Interviewer: The target is an SHSP domain-containing protein from Carboxydothermus, with this sequence: MRRFDPFREVLDLNRLFAEAFAPIGRGVSIPRVDILDEGDEILVKAELPGIEDKNQIELYVQKDHLIIKGQVKDEMEARNDKIYRKEIFAGSFERVVYLPVEVEPAKATAEYKNGILNIRLKKAQDNLRGFKVDIQ

The starting minibinder is: MKRYRVLSAPIPLEDGSKLHASAIFDENGKFVALKLLHGDKTEVYGEEDEDNPIVKQFVEIFKKLQ

Designer: Every structure and outcome here is a computer prediction, not a laboratory measurement.

Interviewer: Does p.His20Glu + p.Thr42Ile + p.Gln66Glu leave the binder's predicted affinity intact?

Designer: No, it drops sharply, and no reliable complex emerges, so the starting design remains the current lead. Only His20 had a firm contact, against target Val96. A carboxylate may suit that greasy neighbor poorly.

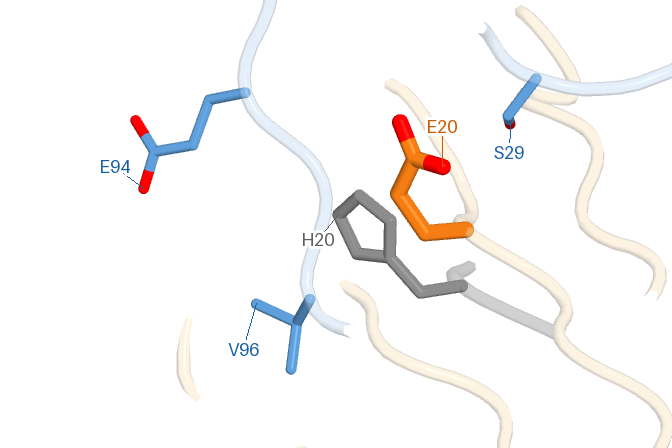
Binder p.His20Glu near target Glu94 and Val96, with the old side chain gray, the new one orange and target residues blue. Only one of the repeated predictions is pictured each time, with dashes for its possible hydrogen bonds; only those that persist from model to model count as bonds in the text.

Interviewer: Is predicted binding worse or better with p.Met1Gln + p.Val6Asn + p.Leu13Met + p.His20Ser?

Designer: Far worse, with no settled placement. In the lead, Val6 pairs backbones with target Val33 and nestles against that residue, Ile35 and Val97. Polar asparagine seems ill suited there, though His20 changes again too.

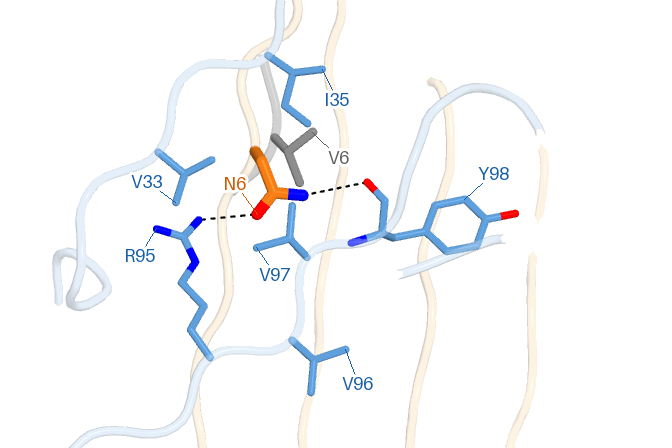
Binder p.Val6Asn beside target Val33, Ile35 and Val97.

Interviewer: What's the likely effect of p.Ala9Leu + p.Pro10Arg + p.Gln57Arg + p.Leu65Arg?

Designer: Likely a large loss in binding, with the arrangement uncertain. Pro10 lay against target Arg95, which could repel arginine, and charge replaces Leu65's nonpolar contact with target Phe17 and Ile30.

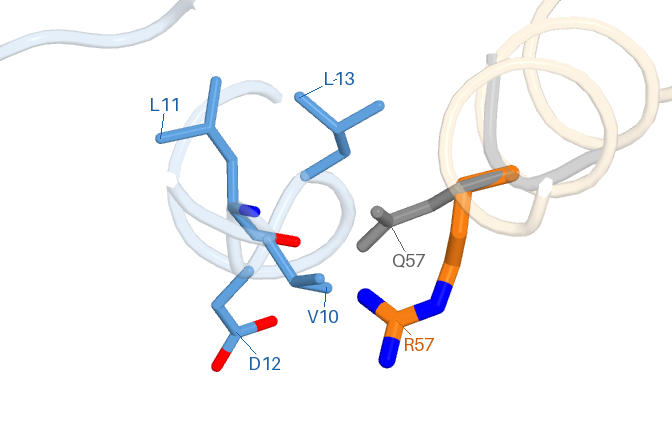
Binder p.Gln57Arg, overlaid on the lead's pose, near target Leu11 and Leu13.

Interviewer: Could p.Ala21Leu + p.Ile61Phe cost the binder some predicted grip?

Designer: Yes, a great deal, and the model cannot dock it convincingly. Ala21 only grazed target Val96, while helical Ile61 met target Leu13, Asn14 and Phe17. Either larger side chain might cause crowding.

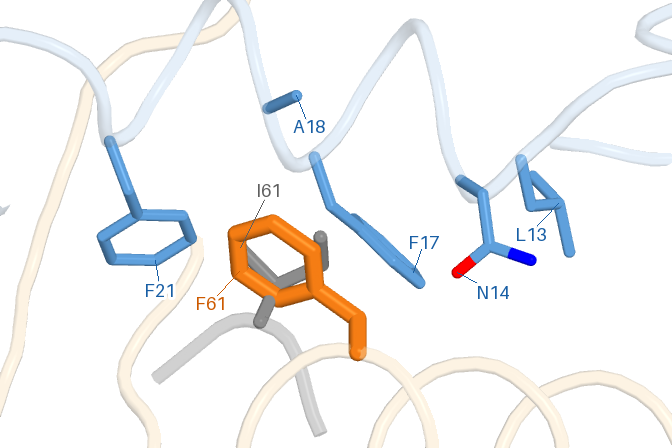
Binder p.Ile61Phe beside target Leu13, Asn14 and Phe17.

Interviewer: Would p.Ser8Tyr + p.Ile24Asn + p.Gln57Glu + p.Gln66Asn count as affinity-maturing?

Designer: No, predicted affinity erodes badly, leaving no trustworthy structure. Tyrosine may be too bulky where Ser8 met target Val97, and asparagine offers less nonpolar surface than Ile24 did to target Pro100.

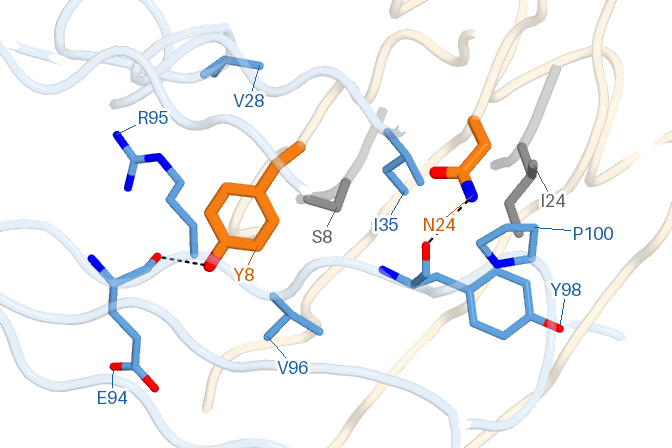
Binder p.Ser8Tyr + p.Ile24Asn with target Arg95, Tyr98 and Pro100.

Interviewer: How does p.Ser8Val + p.Ile11Leu + p.Ile54Leu + p.Ile61Phe stack up against the current lead?

Designer: Ahead on predicted binding, so it becomes the lead. Val8 keeps target Val97 and adds Arg95; valine favors strands and plausibly fills this spot better. Leu11 retains target Leu16 and Phe17, Phe61 keeps isoleucine's partners, and Leu54 makes no lasting contact. Since Phe61 is tolerated here, suspicion for the earlier loss shifts toward p.Ala21Leu.

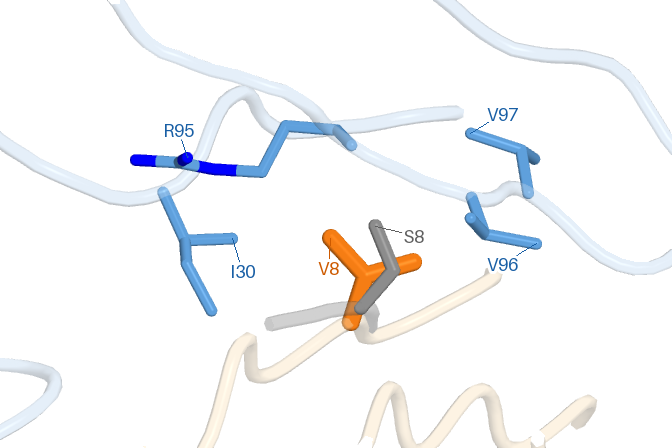
Binder p.Ser8Val beside target Arg95 and Val97.

Interviewer: Does predicted affinity survive p.Leu13Arg + p.Glu14Phe?

Designer: No, it falls steeply, with no dependable binding mode. The binder's Leu13 rested on target Pro6 and Leu16, and Glu14 formed a salt bridge with target Arg15. Swapping the nonpolar and charged roles probably spoils both matches.

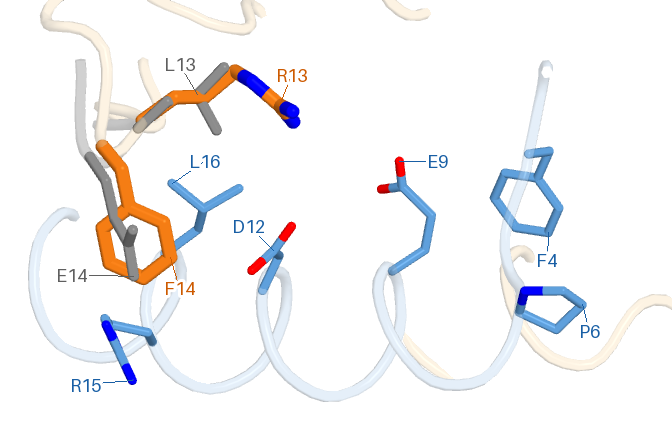
Binder p.Leu13Arg + p.Glu14Phe near target Pro6, Arg15 and Leu16.

Interviewer: Is modelled binding better or worse with p.Ala9Lys + p.Leu11Tyr + p.Asp15Asn + p.Ser22Asn?

Designer: Much worse, and the complex is unresolved. Ala9 and Leu11 covered the target helix at Leu16, Phe17 and Phe21, where charge or bulk may fit poorly. Ser22's hydrogen bond to the backbone of target Tyr98 is also at risk.

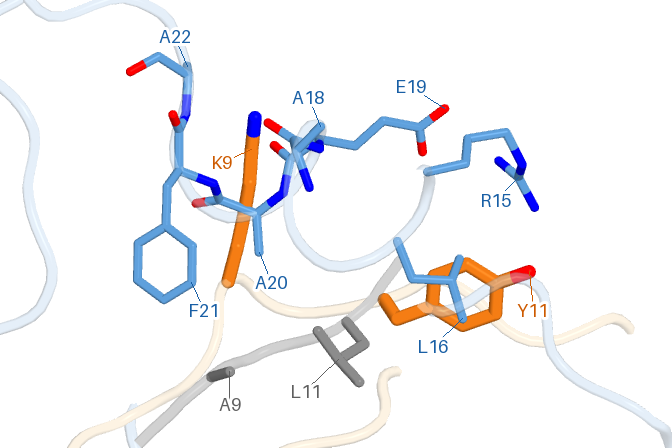
Binder p.Leu11Tyr + p.Ala9Lys, overlaid on the lead's pose, near target Leu16 and Phe21.

Interviewer: What should we expect from p.Met1Pro + p.Val8Ser + p.Phe61Glu?

Designer: A large predicted loss. Pro1 gives up target Leu36, and Ser8 merely brushes the strand that valine pressed against. Glu61 still reaches target Leu13 and Phe17, but putting charge against these hydrophobic side chains is probably costly.

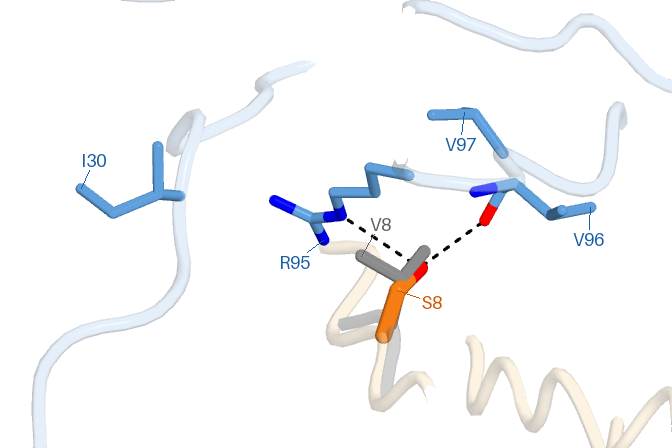
Binder p.Val8Ser beside target Arg95 and Val97.

Interviewer: Could p.Tyr4Phe + p.Val6Ala + p.Leu36Ile loosen the modelled grip?

Designer: Yes, severely. Phe4 preserves contact with target Ile35 and Pro100, and Ile36 with target Phe7. Ala6 keeps its backbone pairing but no longer reaches target Ile35 or Val97. That suggests strand pairing needs side-chain filling too, though contacts also slip elsewhere.

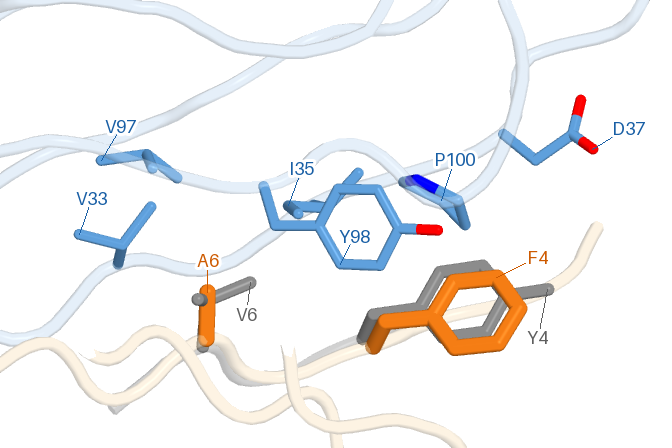
Binder p.Tyr4Phe + p.Val6Ala against target Val33, Ile35, Val97 and Pro100.

Interviewer: Would p.Leu7Asp + p.Pro10Ala mature affinity?

Designer: Yes, predicted affinity rises, and this becomes the lead. Position 7 has no stable target contact either way. Ala10 stays against target Arg95 and gains a backbone hydrogen bond with target Val28. Unlike proline, alanine has an amide hydrogen and greater flexibility, which may help the strand settle.

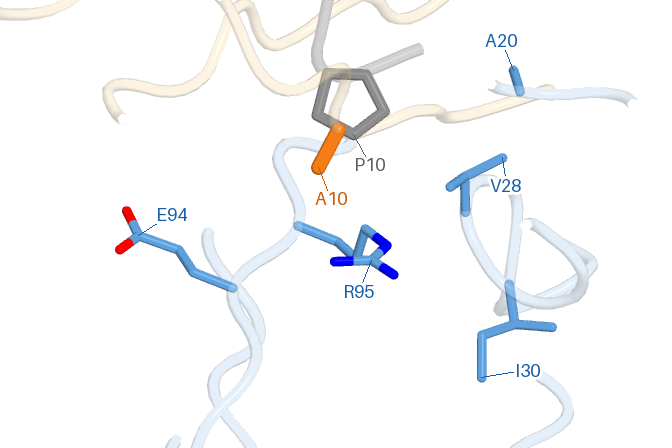
Binder p.Pro10Ala near target Val28 and Arg95.

Interviewer: Where does p.Lys41Ile + p.Leu54Pro + p.Phe58Met + p.Lys64Tyr stand against the current lead?

Designer: Behind it in predicted binding. Met58 loses phenylalanine's hold on target Leu13 and Phe17, and Ile41 leaves target Pro6. Tyr64 keeps target Phe21, and Pro54 picks up target Phe7, but proline may strain the binder's helix.

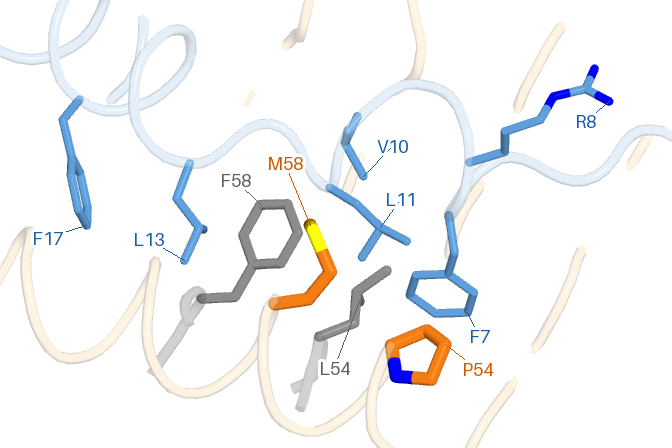
Binder p.Phe58Met + p.Leu54Pro near target Phe7, Leu13 and Phe17.

Interviewer: Does p.Val8Pro + p.Lys41Glu + p.Thr42Val + p.Leu65Tyr preserve computed affinity?

Designer: No, it drops heavily, although Glu41 gains a salt bridge with target Arg3 and Tyr65 spreads across the target helix. Pro8 hydrogen-bonds to target Arg95 but abandons Pro31 and Val97, and the binder's Ala10 loses its backbone bond. Proline distorting the strand is a plausible cause.

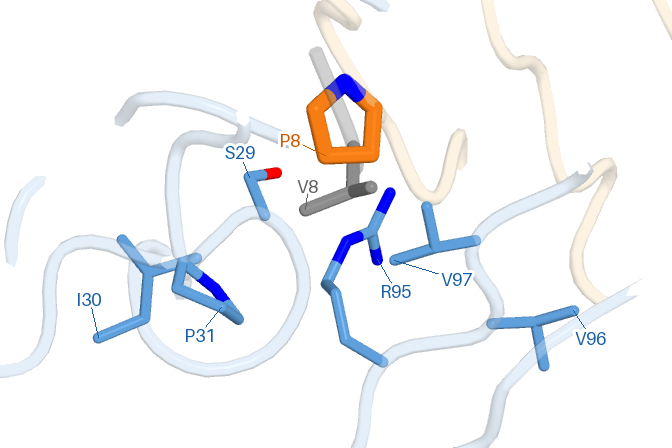
Binder p.Val8Pro near target Pro31, Arg95 and Val97.

Interviewer: Does p.Lys35Asn + p.Glu43Arg + p.Leu65Tyr make predicted binding worse or better?

Designer: Far worse, with no credible placement. Lys35 formed a salt bridge with target Asp64 and lay along target His65 and Tyr98; asparagine lacks that charge and reach. Glu43's pairing with target Arg2 is also sacrificed.

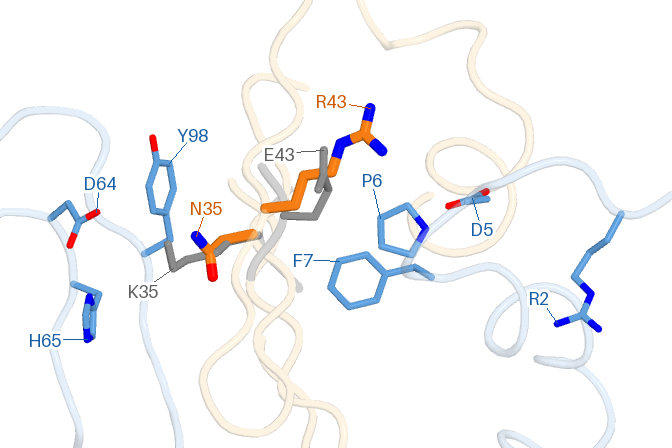
Binder p.Glu43Arg + p.Lys35Asn near target Arg2, Phe7, Asp64 and Tyr98.

Interviewer: What's the likely effect of p.Glu43Arg + p.Phe58Ile + p.Leu65Tyr?

Designer: Likely a gain in binding, making this the lead. Arg43 trades the salt bridge for a hydrogen bond to target Phe7's backbone. Ile58 keeps target Phe17 but not Leu13, while Tyr65's ring covers both Phe17 and Phe21. The previous design also had Arg43 and Tyr65, so keeping Lys35, gaining Ile58, or both make the difference.

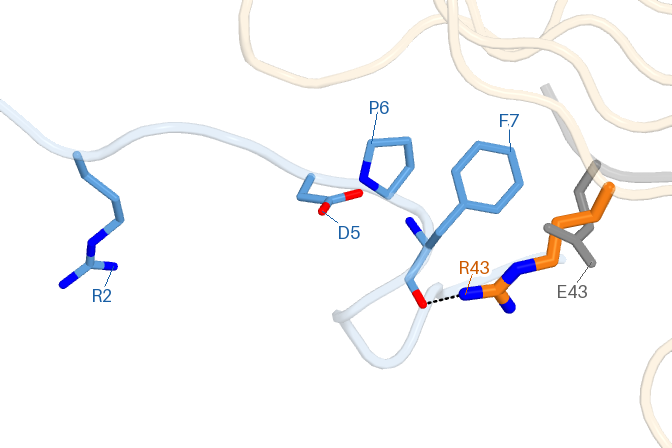
Binder p.Glu43Arg near target Arg2 and Phe7.

Interviewer: Could p.Val8Glu + p.His38Trp + p.Val44Met + p.Gln57Val weaken the predicted grip?

Designer: Yes, greatly, and no clear complex forms. Glutamate puts charge beside target Val97, and tryptophan may overcrowd His38's place against target Pro6 and Phe7. Contacts with target Tyr98 and Leu13 are also at stake, so blame is uncertain.

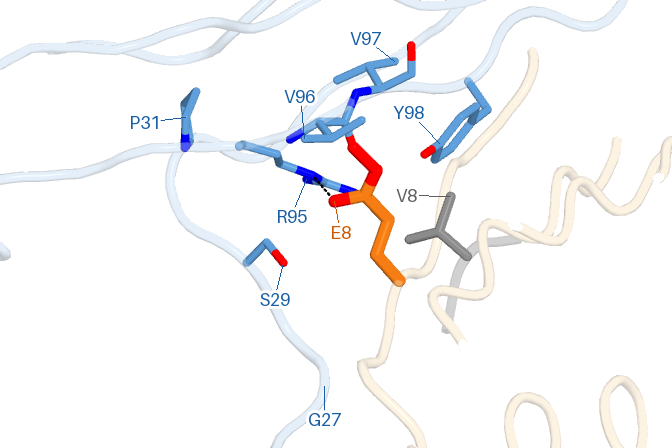
Binder p.Val8Glu near target Arg95 and Val97.

Interviewer: Would p.Val8Asn + p.Leu11Ile + p.His20Tyr + p.Arg43Glu be affinity-maturing?

Designer: No, predicted affinity erodes sharply, without a convincing structure. Ile11 and Glu43 both worked in the starting design, which points toward polar Asn8 beside target Val97, or Tyr20 replacing histidine against target Glu94 and Val96.

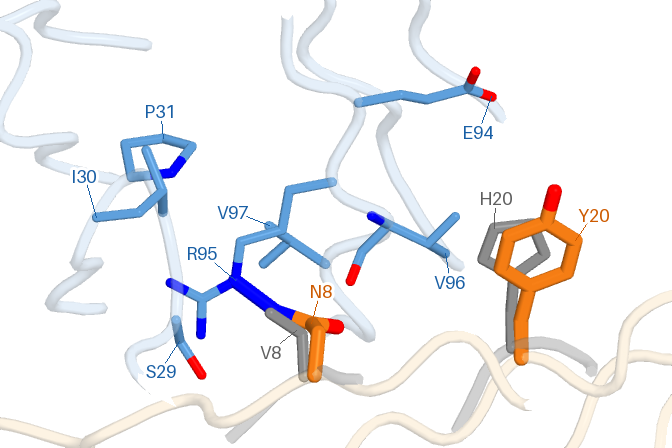
Binder p.Val8Asn + p.His20Tyr near target Glu94, Val96 and Val97.

Interviewer: Which design is best overall?

Designer: The current lead, with a confidently modelled interface and far better predicted binding than the start. It carries p.Leu7Asp + p.Ser8Val + p.Pro10Ala + p.Ile11Leu + p.Glu43Arg + p.Ile54Leu + p.Phe58Ile + p.Ile61Phe + p.Leu65Tyr.

Its sequence is: MKRYRVDVAALPLEDGSKLHASAIFDENGKFVALKLLHGDKTRVYGEEDEDNPLVKQIVEFFKKYQ

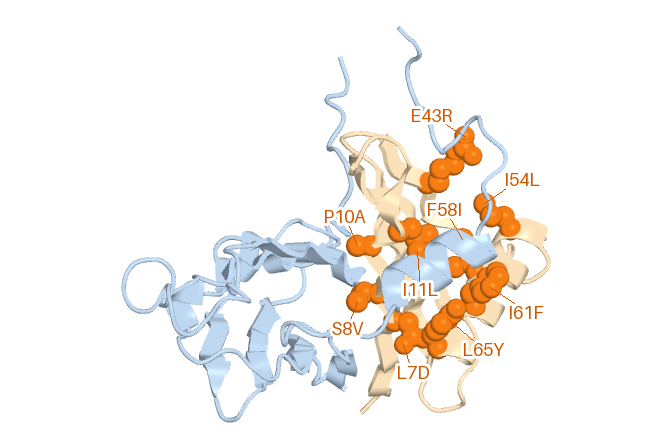
The final complex, target pale blue and binder pale orange, with side chains that differ from the start as orange spheres.

Interviewer: What does this target want from a binder?

Designer: The predictions favor a strand whose positions 2, 4 and 6 pair with target Asp37, Ile35 and Val33, with valines at 6 and 8 against target Val97. They favor hydrophobic cover for the target helix around Phe17 and Phe21, from binder Ala9, Leu11, Ile58, Phe61, Phe62 and Tyr65. Binder Leu13, Leu19, Leu36 and His38 enclose target Pro6 and Phe7. Polar anchors complete the fit: binder Ser22 and Arg43 bond to target backbone, and Lys35 pairs with target Asp64.

The predictions disfavor shrinking Val6, replacing Val8 or His20, introducing proline within a strand or helix, and putting charge against the hydrophobic patches. Because mutations always come in groups, these single-position preferences remain inferences.